# Minibinder variants against a Eubacteriales corrinoid adenosyltransferase

Target, corrinoid adenosyltransferase from Eubacteriales: MKIYTKTGDRGTTSLANGISVSKSDDRIELLGTIDELNSQIGLAKVLAEPSLKEQLSHIQRNLMQIMAGVADPRNLDYRFSADETETLEEEIDRVEQSFPRVKDFVLYGGCEKSARLDVARAVARRAERRFRKVEQNYGADAKAMQYINRLSDYLYVCARYADYRVENGKSEKIQDQVVRNIMKELH

Starting binder: SKEKYKKIIEDKVKIWRSTVKYLAKTYSPEAFRVLFKLATNRFERQARAVIREYRRERRREARRRRR

This is the structural model for those sequences.
């Protein structure tokens, strides 16, 4: 079988349930955006420490399940669990408690890790908007929508934690060196 | 004694580290970099003033012992 089929050249494509739709259909746009989100999380995962890497991999598997549910909404095996959102909320709380809350405007690009997480967050927010359009026109799995919404919050806090780690590490090293220099001068 | 002046400096270190922690919690990374440099410069000036006072005291003691 050729890798291309030419059926898409007519501006249509198929959902997993076999229904032919426009390539600009809201459901197709949503599937493409979640696929992009998964890819951006994968990019961020490359730089992640082992524990964050495992969390991001779990999120990627959840996104694949959400995509399956969008593509085949009658299949009950693809219904999303509220437990996954609750688990993510627990992780958000854990990360927020591990460093002080940022009070000022955030200028993205504080480090490579946070820059990648912030890009992924922007895509997650776009996926949320597309999901709401699908919900309005066709209905949608409310638990899957809630997960995407919460995911953008998770990516935000992880990015802020990465920035905090970079600045805290730098300032601590400088402080220690300044103290050593001052105490040497007291001699 | 040297221990008196060392204690004064150690107390200033504690205040300075607490200030830096507050700044890190309060400000964006870009603002923090500027404020951290300013707070560190202030601490260094204060600490060196204490060191200069210690050195003056040491010189006075040395002159008294030469009589």
């Amino acid at each position: 079988m050729k890798i291309y089929t030419k059926t898409g050249d007519r501006g249509t494509t198929s959902l997993a349930n076999g229904i032919s739709v426009s390539k600009s259909d809201d459901r197709i746009e949503l599937l493409g955006t979640i696929d992009e989100l998964n890819s951006q999380i994968g990019l961020a995962k490359v730089l992640a420490e082992p524990s964050l890497k495992e969390q991001l991999s779990h999120i990627q598997r959840n996104l694949m399940q959400i995509m399956a549910g969008v593509a085949d909404p009658r299949n009950l095996d693809y219904r999303f669990s509220a437990d996954e959102t609750e688990t993510l909320e627990e992780e958000i709380d854990r990360v927020e408690q591990s460093f002080p809350r940022v009070k000022d405007f955030v200028l993205y690009g504080g480090c490579e890790k946070s820059a990648r997480l912030d890009v992924a967050r922007a895509v997650a927010r776009r996926a949320e908007r597309r999901f709401r359009k699908v919900e309005q026109n066709y209905g949608a799995d409310a638990k899957a929508m809630q997960y995407i919404n919460r995911l953008s919050d998770y990516l935000y806090v992880c990015a802020r934690y990465a920035d905090y780690r970079v600045e805290n590490g730098k300032s601590e090293k400088i402080q220690d060196q300044v103290v050593r220099n001052i105490m040497k001068e007291l001699h | 004694s040297k221990e008196k002046y060392k204690k004064i400096i150690e107390d200033k270190v504690k205040i300075w580290r607490s200030t830096v922690k507050y700044l890190a919690k309060t400000y964006s990374p870009e603002a923090f970099r500027v404020l951290f440099k300013l707070a560190t410069n202030r601490f260094e000036r204060q600490a060196r003033a204490v060191i200069r006072e210690y050195r003056r005291e040491r010189r006075r003691e040395a002159r008294r012992r030469r009589r």

All structures and binding changes described here are computational predictions, not experimental observations.

## Contacts at target Pro100 and from Val178 to Leu186

Binder edits Phe43 to Val and Ile51 to Val together reduced predicted binding, and the starting design remained the parent. Val51 still lay against target Glu185 and Leu186, but Val43 lost the contact with target Val178, probably for lack of reach. Binder Arg48 also lost its contact with target Ile182 and its salt bridge to Glu185.

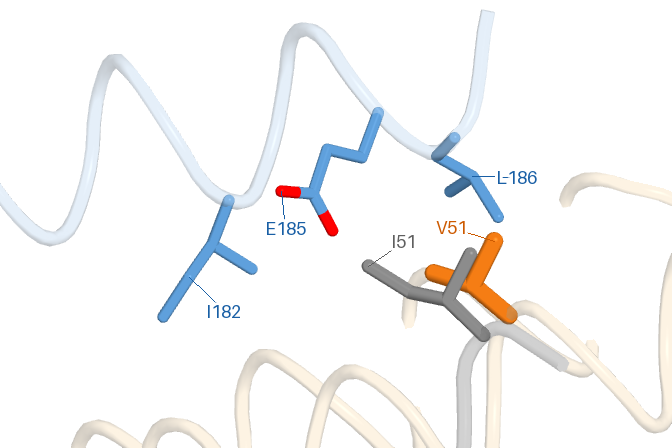
Ile51 to Val near target Ile182, Glu185 and Leu186, with the old side chain gray, the new one orange and target residues blue. These views use one predicted model apiece and draw its polar contacts as dashes; the description keeps to bonds found in a majority of the models.

Predicted binding was unchanged by Lys25 to Leu with Arg55 to Glu, and neither was kept. Lys25 had rested on target Pro100, whereas leucine only grazed Pro100 and Tyr164. Glu55 gave up the arginine's hydrogen bond to the backbone of target Glu185, suggesting that this bond was dispensable.

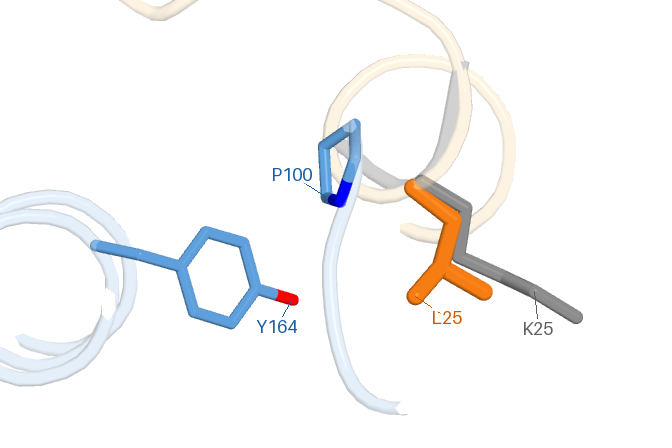
Lys25 to Leu near target Pro100 and Tyr164, with the old binder laid onto the new pose.

Ile9 to Glu ranked far worse and was discarded. Ile9, in the binder's first helix, had nestled against target Ile182, Met183 and Leu186, and the variant could not be placed reliably on the target. Desolvating a carboxylate against such a nonpolar patch was probably too costly.

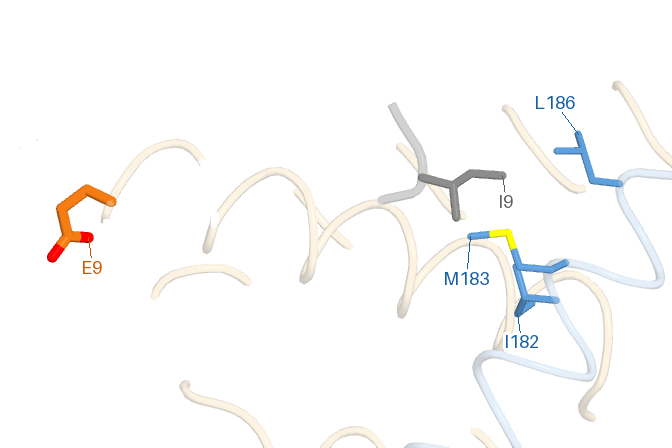
Ile9 to Glu near target Ile182, Met183 and Leu186, with the variant laid onto the parent's pose.

## Along the target helices, from Asp163 to His187

With Ala24 to Leu, computed binding went up, and this variant became the parent. The alanine, late in the first helix, had made no lasting contact. Leucine reached target Tyr164, Glu167 and Asn168, presumably burying surface against the aromatic ring and the carbon portions of the polar side chains.

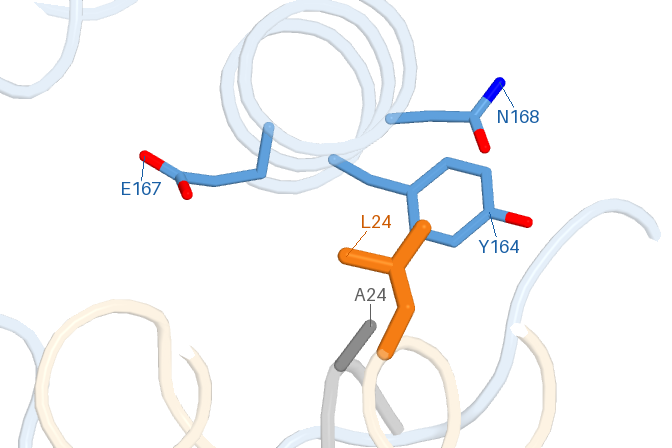
Ala24 to Leu near target Tyr164, Glu167 and Asn168.

Glu10 to Phe left predicted binding about the same and was not retained. The ring settled against target Met183, which the glutamate had only brushed. Aromatic rings generally pair well with methionine, so the contacts did not explain the lack of benefit.

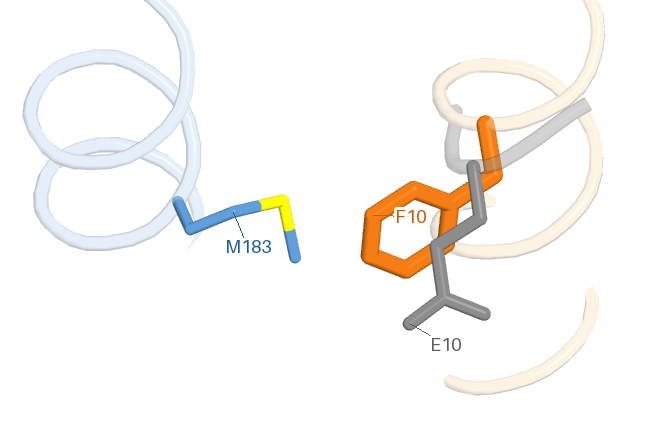
Glu10 to Phe near target Met183.

The variant combining Glu30 to Trp and Phe36 to His ranked level with the parent, which stayed. Trp30 lost the glutamate's marginal contact with target Leu107. Phe36 had covered target Ser171, Ile174 and Gln175, while histidine retained only Ser171, adding a hydrogen bond to it. New contacts from binder Arg17 to target Gln175 and from binder Thr40 to target Val178 may have offset the lost packing.

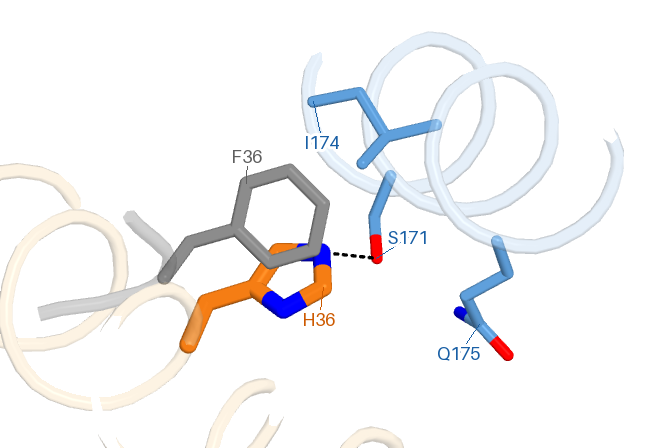
Phe36 to His near target Ser171, Ile174 and Gln175.

Lys2 to Arg with Pro29 to Ile made no appreciable difference to computed binding and was set aside. Arg2 leaned on target Leu186 as the lysine had. Early in the second helix, Ile29 packed against target Asp163 and Glu167, where proline had only skimmed Glu167, but the extra contact brought the pair no evident gain.

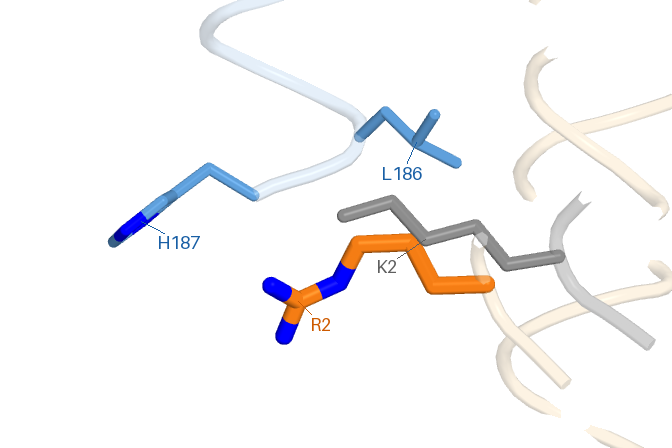
Lys2 to Arg near target Leu186 and His187.

After Tyr5 to Val and Tyr54 to Lys, predicted binding held steady, as did the parent. Val5 made firmer contact with target Leu186 than Tyr5 had, while binder position 54 and Ile9 both lost theirs. Packing around this leucine seemed to have been redistributed rather than increased.

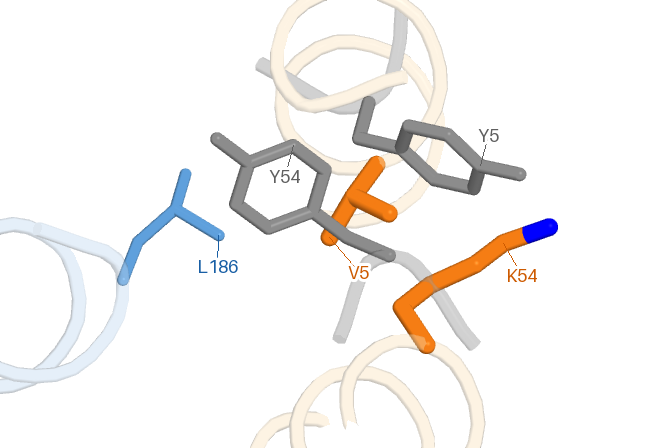
Tyr5 to Val and Tyr54 to Lys near target Leu186.

Phe32 to Glu with Arg58 to Lys was expected to hurt binding and was dropped. Phe32 had lain on target Ser171, whereas glutamate formed a hydrogen bond with target Tyr161 and a salt bridge with Arg165. Binder Leu24 lost all its target contacts, so the new polar bonds may have come at the expense of packing. Lys58 lost only a faint contact with target His187.

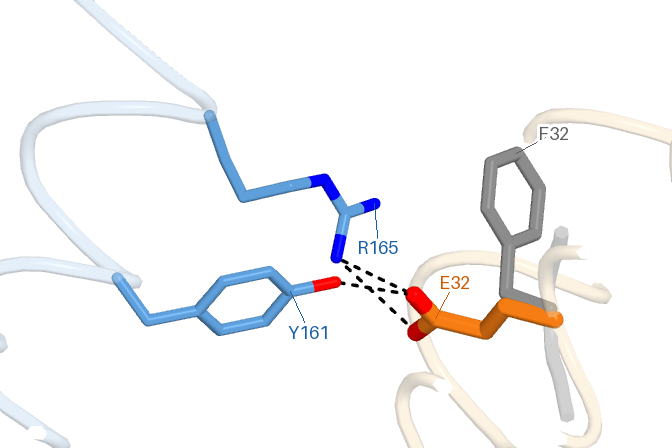
Phe32 to Glu near target Tyr161 and Arg165, with the old binder laid onto the new pose.

Computed binding fell sharply with Lys6 to Leu and Arg17 to His, and the parent was retained. No dependable binding arrangement emerged. Lys6 had touched target Leu186, and Arg17 had lain along target Gln175 while forming a salt bridge with Asp176. A shorter, mostly neutral histidine would struggle to replace that bridge, although neither edit was tested alone.

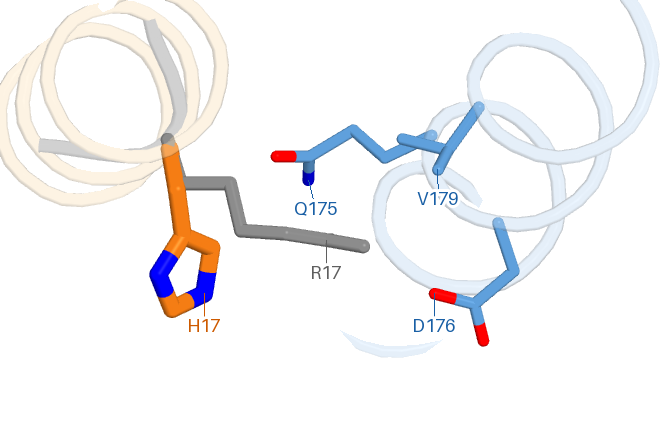
Arg17 to His near target Gln175, Asp176 and Val179, with the variant laid onto the parent's pose.

## The target's loops and neighboring helical surface

Lys6 to Arg with Lys25 to Asp improved predicted binding, and both were carried forward. Arg6 preserved the contact with target Leu186. Asp25 stayed against target Pro100 and added a hydrogen bond to Tyr164. Binder Lys21 also hydrogen-bonded to target Tyr164, and binder Arg17 to target Gln175. These polar contacts plausibly explained the gain, though it could not be assigned to either edit.

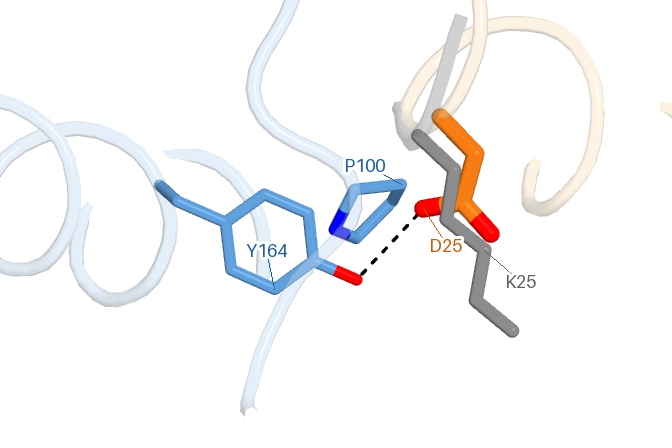
Lys25 to Asp near target Pro100 and Tyr164.

Val13 to Thr with Ile51 to Val ranked about the same and was not adopted. The more polar threonine loosened the contact with target Val179, while Val51 again maintained those with target Glu185 and Leu186. This tolerance suggested that Phe43 to Val had been the costlier edit in the first variant, although the parents differed.

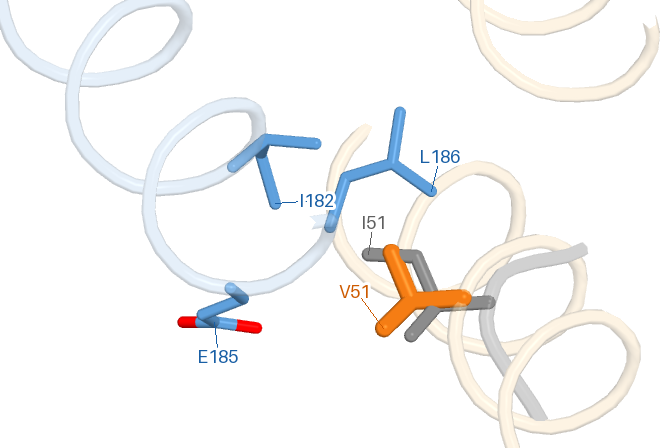
Ile51 to Val near target Ile182, Glu185 and Leu186.

Computed binding was essentially unaltered by Glu44 to Leu with Ala47 to Val, so the parent stood. Position 44 switched from target Val178 to Ile182, which Val47 touched as the alanine had. Binder Phe43 also reached target Ile182, but binder Ile9 and Arg48 lost it, and Ile9 lost target Met183 too. The added nonpolar bulk apparently displaced existing contacts.

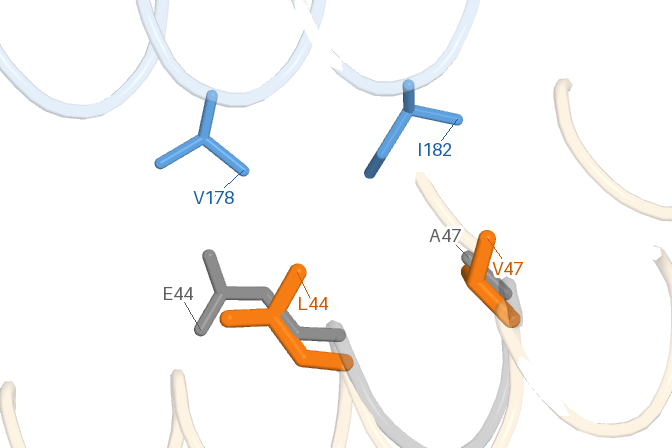
Glu44 to Leu and Ala47 to Val near target Val178 and Ile182.

Pro29 to Ile with Ala31 to Arg was expected to help binding and gave the next parent. Ile29 again met target Asp163 and Glu167. Where Ala31 had made no stable contact, arginine formed a salt bridge with Asp104 in a target loop, although binder Arg33 now sat near the like charge of target Lys170. Because Ile29 had appeared earlier without benefit, the bridge was the likelier contributor, but Arg31 was never tested alone.

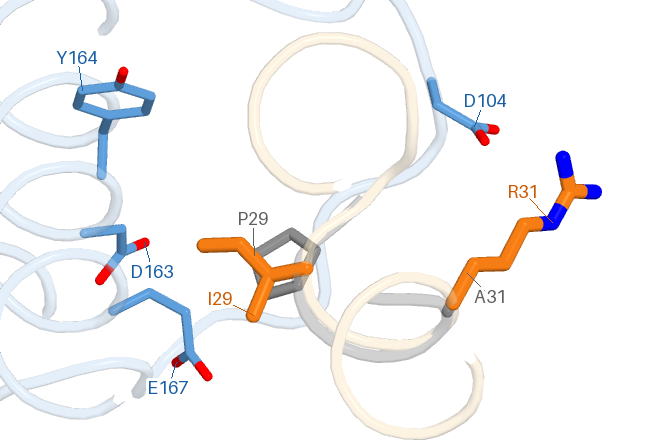
Pro29 to Ile and Ala31 to Arg near target Asp104, Asp163, Tyr164 and Glu167.

## Contacts at target Glu167, Ser171 and His187

Lys2 to Arg with Phe32 to His lowered predicted binding, and neither was kept. Arg2 reproduced the lysine's contact with target Leu186 and its hydrogen bond to His187. Phe32 had spanned target Glu167 and Ser171, whereas histidine engaged only Glu167, with an added hydrogen bond. Binder Phe36 also came away from target Ser171.

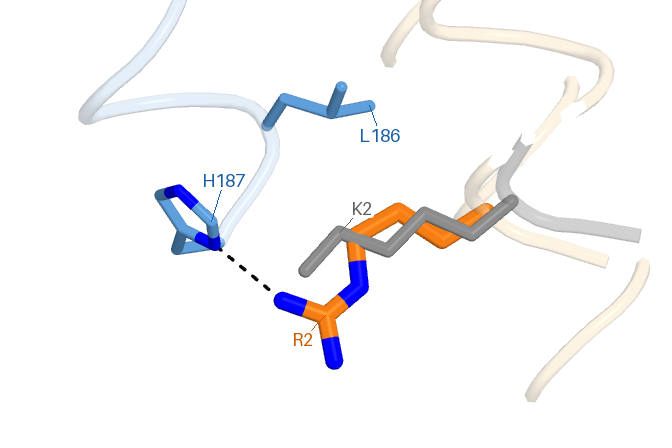
Lys2 to Arg near target Leu186 and His187.

Phe32 to His alone ranked worse and was discarded, showing that this edit was sufficient for a predicted loss. Histidine still touched target Glu167, but both it and binder Phe36 lacked contact with target Ser171. Together with the glutamate variant, this suggested that the site favored a large nonpolar ring over a polar side chain.

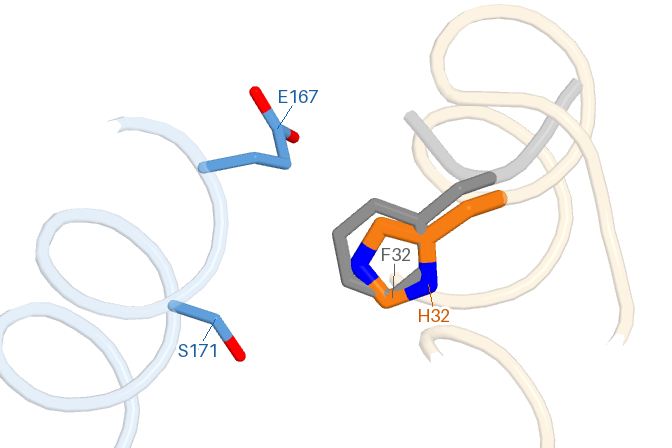
Phe32 to His near target Glu167 and Ser171.

## The resulting interface

The best design carried Lys6 to Arg, Ala24 to Leu, Lys25 to Asp, Pro29 to Ile and Ala31 to Arg. It ranked far better than the starting binder in predicted binding, with a confidently modelled interface.

Its sequence: SKEKYRKIIEDKVKIWRSTVKYLLDTYSIERFRVLFKLATNRFERQARAVIREYRRERRREARRRRR

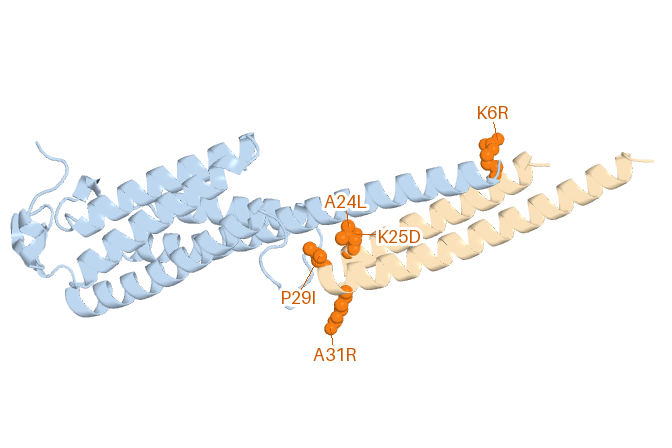
The final complex, with the target pale blue, the binder pale orange and side chains that differ from the start shown as orange spheres.

The predictions favor nonpolar binder side chains along the target's C-terminal helical surface. Position 9 needs one such as isoleucine against target Ile182, Met183 and Leu186. Position 24 benefits from leucine reaching target Tyr164, Glu167 and Asn168, and position 32 prefers phenylalanine over target Glu167 and Ser171. Phe43 against target Val178 is probably worth preserving, while position 51 accepts isoleucine or valine.

The favored polar contacts, supported only by paired edits, are binder Arg17 with target Asp176, Asp25 with target Tyr164, and Arg31 with target Asp104. The predictions argue against a negative charge at binder position 9, polar replacements at 32 and, less certainly, shorter side chains at 17 and 43. Extra nonpolar bulk near target Ile182 and Met183 offered no computed advantage; the gains came where the binder extended its contacts around target Tyr164, Glu167 and Asp104.